A nanobody against a biotin carboxyl carrier protein

The surface covered by the nanobody was a stretch of strands and adjoining loops, where acidic side chains lay among hydrophobic ones. It belonged to the biotin carboxyl carrier protein subunit of acetyl-CoA carboxylase from Actinomycetes. All structures were predicted, and every binding outcome was computed from them rather than measured.

Target sequence: MNSHPTQIRAEMVANVLSISVSVGEVIANGDILLLLESMKMEIPVLSEISGTVVEIAVSPGDVIQEGDLLIRLEAKV

Starting nanobody: DVQLQASGGGSVQAGGSLRLSCVASQNISSFILVGWYRQVPGSQRERVALILGDNIKYAGSVEGRFTISRDNAKNSIYLQMNNLKPEDSAVYYCRAIGRREYWGQGTQVTVSS

The two are predicted to dock like this:
């Protein structure tokens, strides 16, 4: 499977603590998109690209599994 | 860019109290998470207390003894530590998370029996 930096997916079982962005928001490489909680630790999930948020597939309070889509980005042209 | 300056550590006897302070170089009142973490040499940094949006969380080992607070006018985060125990000895780091993540430089707390 090809890795797509525009598809931000869960790497482990976690709870969604907060969403840091909104659909349509312009973000930079390294920006925090959301916070997860796993093993009593807050895990920031960062963008690896600059671009625009086009989809947020989760909400605070959700339990997510490895591979679940969290956020979809559109790469900066 | 935000810089966090932690202070207030020191040496106390068991049962004592300390108040840690963390001053931010810029306004952080809108940041989603502010918190205190601690680390002993050779171990991973662990959560002590945090404010996440409207919610406050504590590690079970400190609940009832420690209180996190913030003063937005002073861009400051505090940790009041009461009834200190030797196992509370560690370097304490403040953390703030907004668009980016920031850590303070740490302040040493040493509790002797």
């Amino acid at each position: 499977m090809n890795s797509h930096p525009t598809q931000i997916r869960a790497e482990m079982v976690a709870n969604v603590l907060s969403i840091s962005v909104s659909v349509g928001e312009v973000i930079a490489n390294g920006d925090i998109l959301l916070l997860l909680e796993s093993m009593k630790m807050e895990i920031p999930v960062l963008s690896e690209i600059s671009g625009t948020v086009v989809e947020i597939a989760v909400s605070p309070g959700d339990v997510i599994q490895e591979g679940d889509l969290l956020i979809r980005l559109e790469a900066k042209v | 860019d935000v810089q966090l300056q932690a202070s207030g550590g020191g040496s106390v006897q068991a049962g004592g109290s300390l108040r840690l302070s963390c001053v931010a170089s810029q306004n952080i009142s809108s940041f989603i998470l502010v918190g205190w973490y601690r680390q002993v040499p050779g171990s991973q940094r662990e959560r002590v207390a945090l404010i996440l949006g409207d919610n406050i969380k504590y590690a079970g080992s400190v609940e009832g003894r420690f209180t996190i607070s913030r003063d937005n006018a002073k861009n400051s985060i505090y940790l009041q530590m009461n009834n200190l125990k030797p196992e509370d000895s560690a370097v304490y780091y403040c953390r703030a998370i907004g668009r980016r993540e920031y850590w303070g430089q740490g302040t040493q707390v040493t509790v002797s029996s």

Numbering runs sequentially along each chain and follows no antibody scheme. The target's strands contributed L17, E25, L35, E37, M41, E42 and P44 to the site, and its loops contributed S20, V21, A28 through I32, and K40. The nanobody met them with all three CDRs and with framework residues Y37 and R47. Each mutant was built on the best design so far, called the baseline, and compared with it.

When it came to G98→E, in CDR3, predicted binding to the target got much worse. The original glycine only grazed target I32, and the mutant could not be placed reliably on the target. So slight a contact explains little, but glycine permits backbone shapes that other residues resist, and the loop may have needed one.

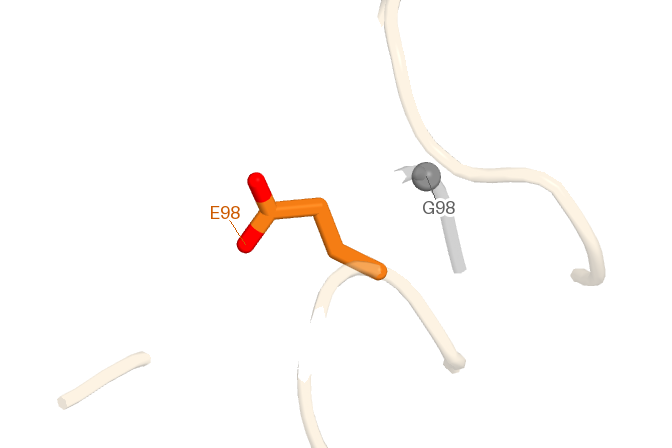
G98→E, with the old side chain gray and the new one orange; target residues are blue in the close-ups, though none lies near enough to be drawn here. Here and below, any dashes link polar atoms that lie close in one sampled model; only those that persist from model to model count as bonds in the text.

The K57→I mutant, in CDR2, was predicted to lose a great deal of affinity. Lysine had formed a salt bridge with target E37, whereas isoleucine made no lasting contact with the target. A short hydrocarbon side chain has no charge to offer a carboxylate, so the missing bridge was the likely cause.

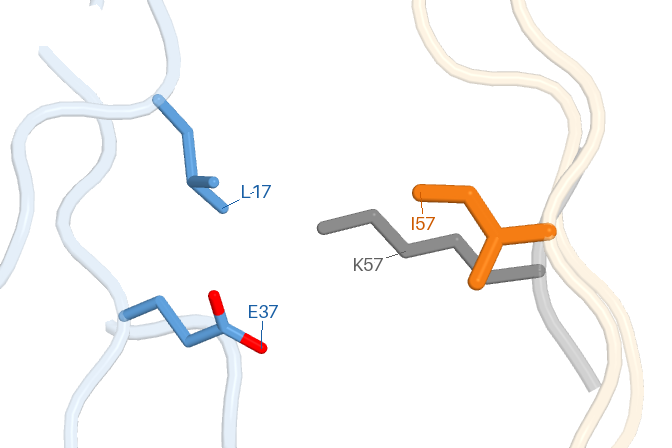
K57→I, with target L17 and E37.

The L33→W mutant, in CDR1, showed far poorer binding in the model. Tryptophan lay against target L35 and E42, just as leucine had, but the damage appeared elsewhere. Binder L50 lost its packing against E42, and binder K57 and R95 lost their salt bridges to target E37 and E42, respectively. The large ring probably kept its own contacts at the cost of displacing its neighbors.

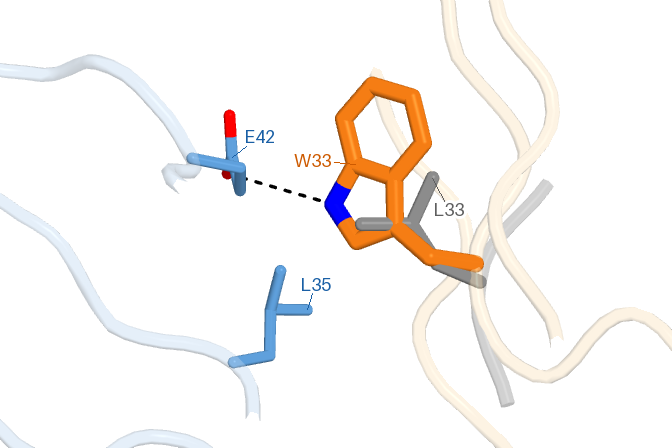
L33→W, with target L35 and E42.

Computed against the baseline, R95→Y in CDR3 was strongly negative for binding. The arginine had paired with target E42, and with tyrosine there the prediction did not settle on a dependable complex. Tyrosine can donate a hydrogen bond but cannot balance a negative charge, which this position appeared to require.

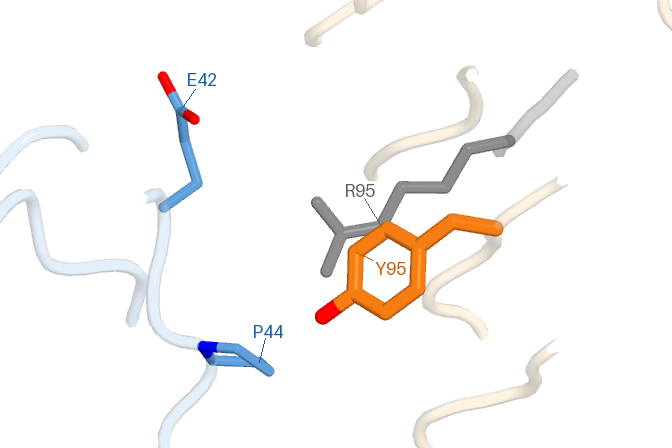
R95→Y, with target E42 and P44.

As for R99→E, also in CDR3, expected binding fell sharply. Arginine had formed a salt bridge with target E25, hydrogen-bonded to the backbone of target S20 and rested against target D31, while its own backbone bonded to that of target I32. The mutant had no trustworthy docked position. Glutamate removed the long positive side chain and presumably added repulsion from E25 and D31.

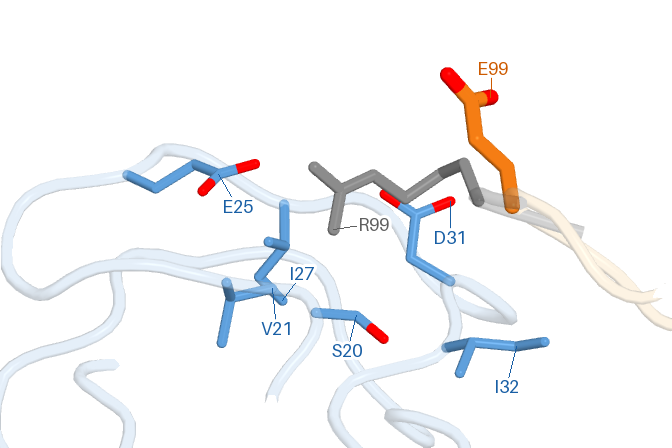
R99→E, with target residues including S20, E25, D31 and I32.

The E101→G mutant, further along CDR3, was expected to give up much of its affinity. Glutamate had only brushed target I32 and P44, yet without it the placement of the nanobody became uncertain. These contacts do not account for the loss. The side chain may have helped hold the loop in shape, or glycine may have made it too flexible.

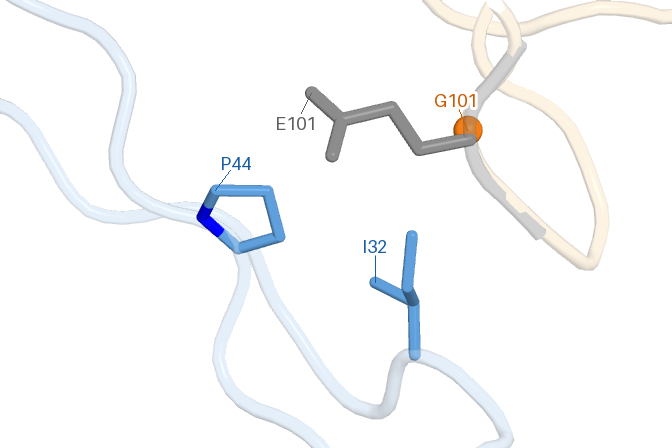
E101→G, laid onto the earlier design's pose, with target I32 and P44.

The I97→F mutant, again in CDR3, showed much weaker predicted binding. Isoleucine had packed against target L35, a natural pairing of aliphatic side chains, while phenylalanine yielded no reliable arrangement of the two proteins. Both residues are hydrophobic, so the likelier difficulty was the size and flat shape of the ring.

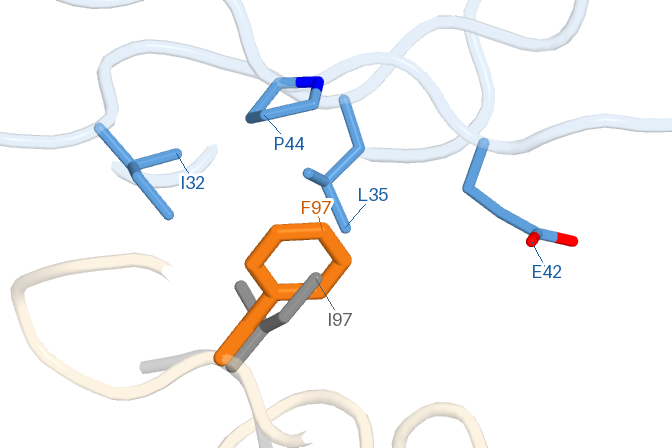
I97→F, with target I32, L35, E42 and P44.

Set against the baseline, R100→Q in CDR3 was computed to be a large setback. Arginine had lain along target G30 and D31, with a hydrogen bond to the backbone of N29 and a salt bridge to D31. Glutamine still made hydrogen bonds, to the G30 backbone and to D31, but lost the packing and the charge pairing. Neutral hydrogen bonds seemed a poor substitute.

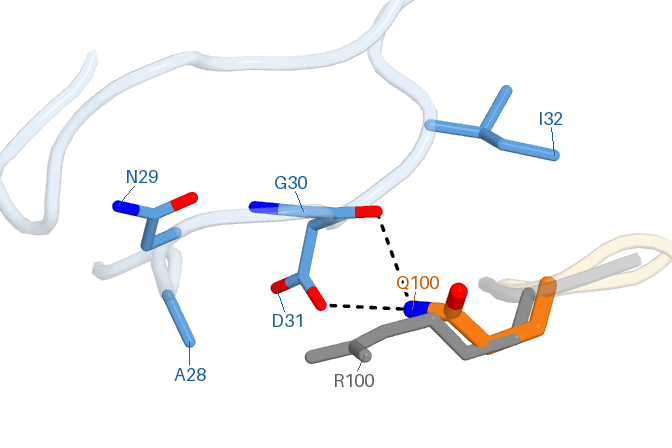
R100→Q, with the target loop from A28 to I32.

With G98→K, predicted binding got much worse. Lysine, like the glycine it replaced, made only glancing contact with target I32, so the contacts offered no explanation. Since both a negative and a positive side chain had now fared badly at this CDR3 position, a need for glycine's small size or backbone freedom was more plausible than a preference about charge.

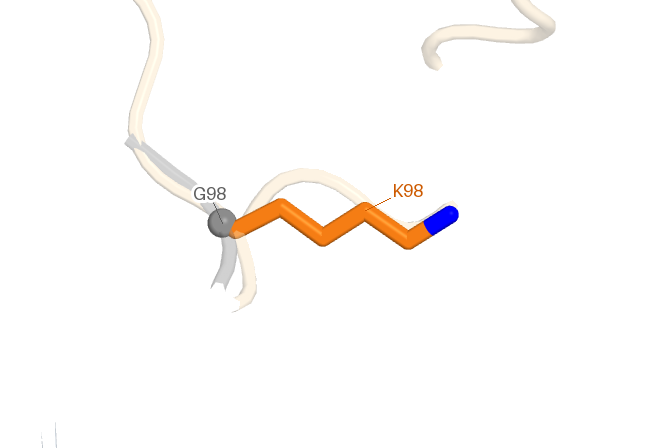
G98→K, with no target residue near enough to be drawn.

The L52→I mutant, in CDR2, was predicted to lose affinity, though less severely than the earlier mutants. Either isomer packed against target L17. Elsewhere, binder I32 gained contact with target S20 and binder I97 with target I32, but binder R95 lost its salt bridge to target E42. Moving the branch closer to the backbone may have shifted the fit, and the added packing apparently did not repay the lost bridge.

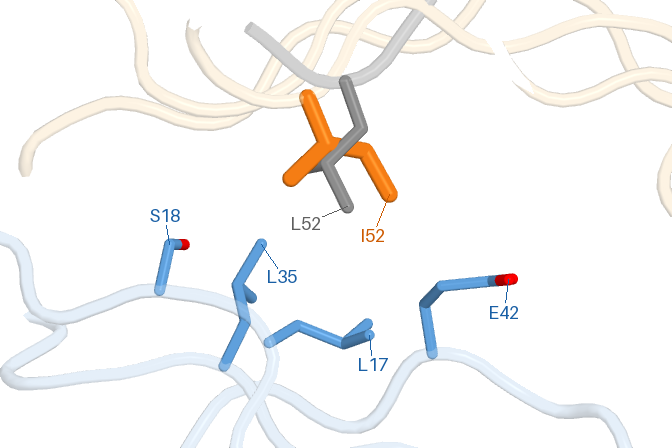
L52→I, with target L17, S18, L35 and E42.

The R100→D mutant showed far poorer computed binding. Arginine's contacts along the target loop from N29 to D31 gave way to a complex that could not be modelled with assurance. Glutamine had already suggested that the positive charge mattered here, and aspartate went further by bringing a like charge toward target D31.

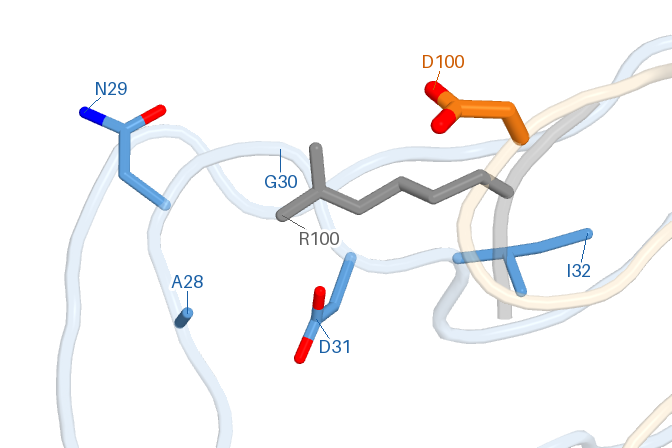
R100→D, with the target loop from A28 to I32.

Compared with the baseline, R99→I came out heavily negative for predicted binding. Isoleucine kept the packing against target D31 and the backbone hydrogen bond to target I32, which needs no particular side chain. It lost the links to target E25 and S20, and neighboring binder R100 stopped packing against D31. Together with the glutamate mutant, this suggested that arginine's reach and charge were needed even where there was no repulsion to avoid.

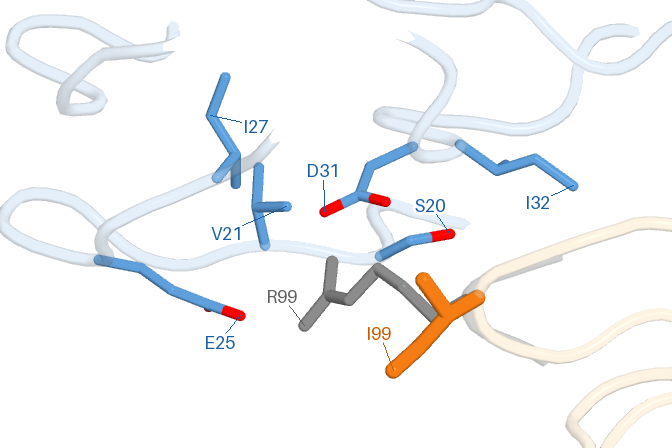
R99→I, with target residues including S20, E25, D31 and I32.

When it came to L50→I, in CDR2, predicted binding got better, and this mutant became the baseline. Leucine had packed against target E42, whereas isoleucine scarcely reached it. A reduced contact does not by itself explain a gain. One possibility is that leucine's hydrocarbon tip had been a poor neighbor for the charged glutamate.

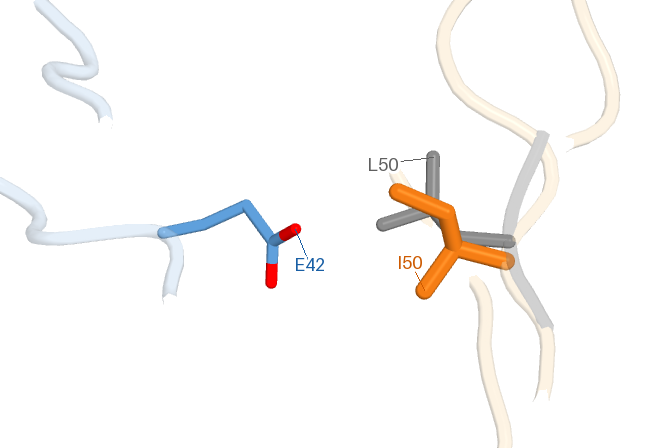
L50→I, with target E42.

The I97→V mutant, built on the baseline carrying I50, was predicted to lose much affinity. Valine still packed against target L35, so no contact was obviously missing. It is one carbon smaller, however, and may have filled the space less well. With the larger phenylalanine also disfavored, the position appeared to demand a close match in size and shape.

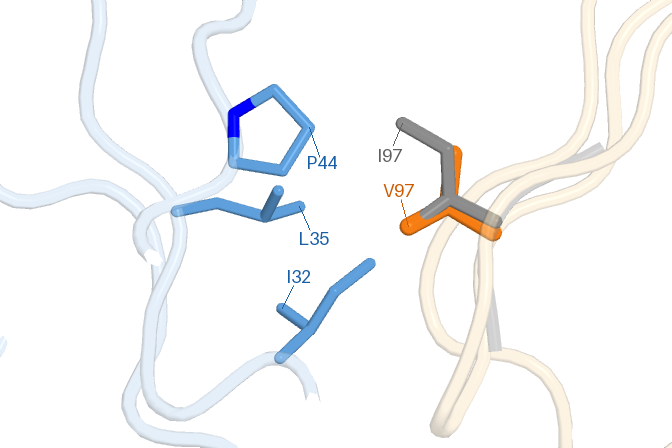
I97→V, with target I32, L35 and P44.

The R100→T mutant showed much poorer binding in the prediction. In this baseline, arginine hydrogen-bonded to the backbone of target N29 and G30, packed against G30 and D31, and formed a salt bridge with D31. Threonine merely skimmed target G30 and I32. Like glutamine and aspartate, it lacked the length and positive charge that probably let arginine hold this loop.

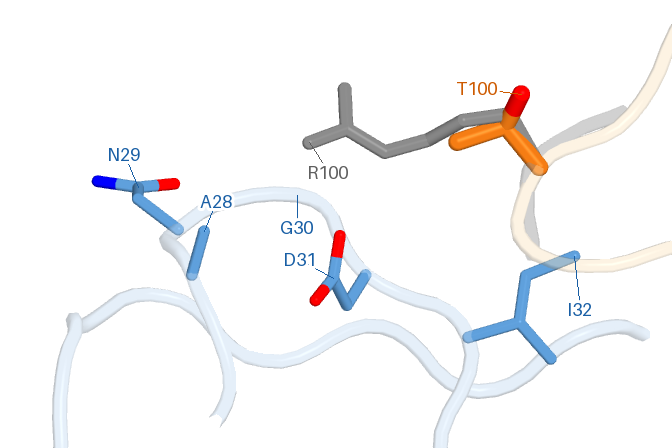
R100→T, with the target loop from A28 to I32.

Computed against the baseline, I50→R was positive for binding, and the change was carried forward. Where isoleucine had hardly met target E42, arginine packed against it and added a salt bridge. Binder R47 and R95 already paired with that glutamate, but there seemed to be room for another basic partner. Across leucine, isoleucine and arginine, the results suggested that the chemistry facing E42 mattered more than packing alone.

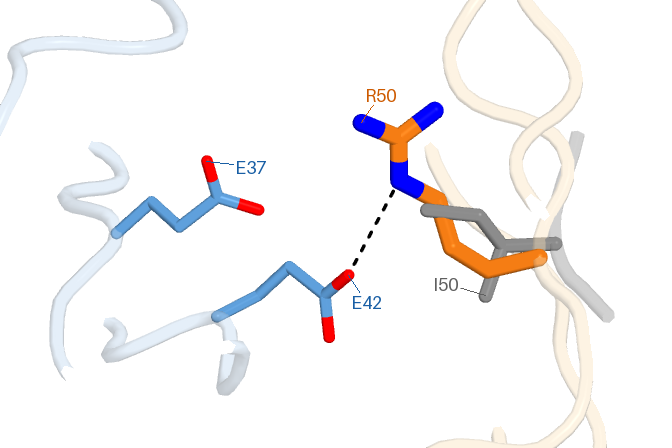
I50→R, with target E37 and E42.

As for R95→A, made on the baseline carrying R50, predicted binding dropped steeply, and the baseline was kept. Arginine had bound target E42 through both a salt bridge and a hydrogen bond to its backbone, while alanine held no consistent contact. Binder R47 gained packing against E42, but neither that nor R50 made up the loss. As with tyrosine, the result pointed to a need for the positive side chain here.

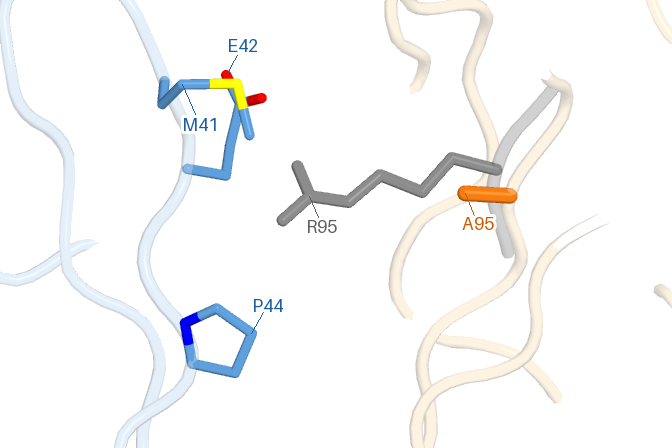
R95→A, with target M41, E42 and P44.

The best design overall differed from the start only by L50→R, reached by way of isoleucine. It was predicted to bind better than the starting nanobody, and its interface was modelled with confidence.

Final nanobody: DVQLQASGGGSVQAGGSLRLSCVASQNISSFILVGWYRQVPGSQRERVARILGDNIKYAGSVEGRFTISRDNAKNSIYLQMNNLKPEDSAVYYCRAIGRREYWGQGTQVTVSS

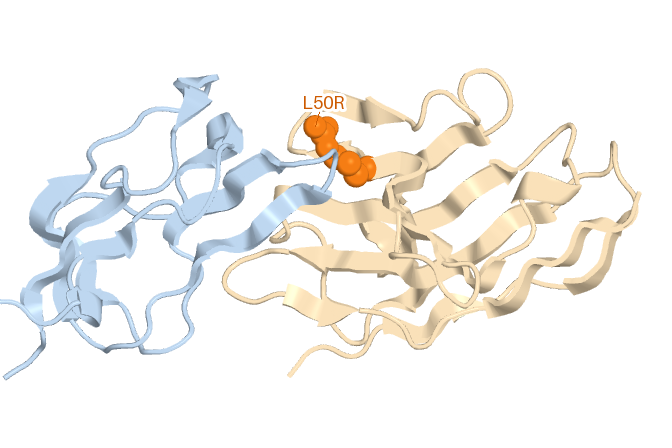
The final complex, with the target pale blue, the binder pale orange and the changed side chain, R50, as orange spheres.

The predictions favored long, positive side chains facing the target's acidic residues. Target E42 was the center, met by binder R47, R50 and R95 and by a hydrogen bond from binder Y37, which also packed against target M41. Target E37 paired with binder R47 and K57, target E25 with binder R99, and target D31 with binder R100. Y37 and R47 were never changed, so their importance rested on contacts alone.

Around these charges, the predictions favored closely fitted aliphatic residues: binder L33 beside target E42, L52 against target L17, and I97 against target L35. They also favored keeping binder G98 and E101, although both made little contact. The changes to avoid were neutral or acidic replacements at binder positions 57, 95, 99 and 100, aromatic bulk at 33 or 97, and even the conservative-looking L52→I and I97→V.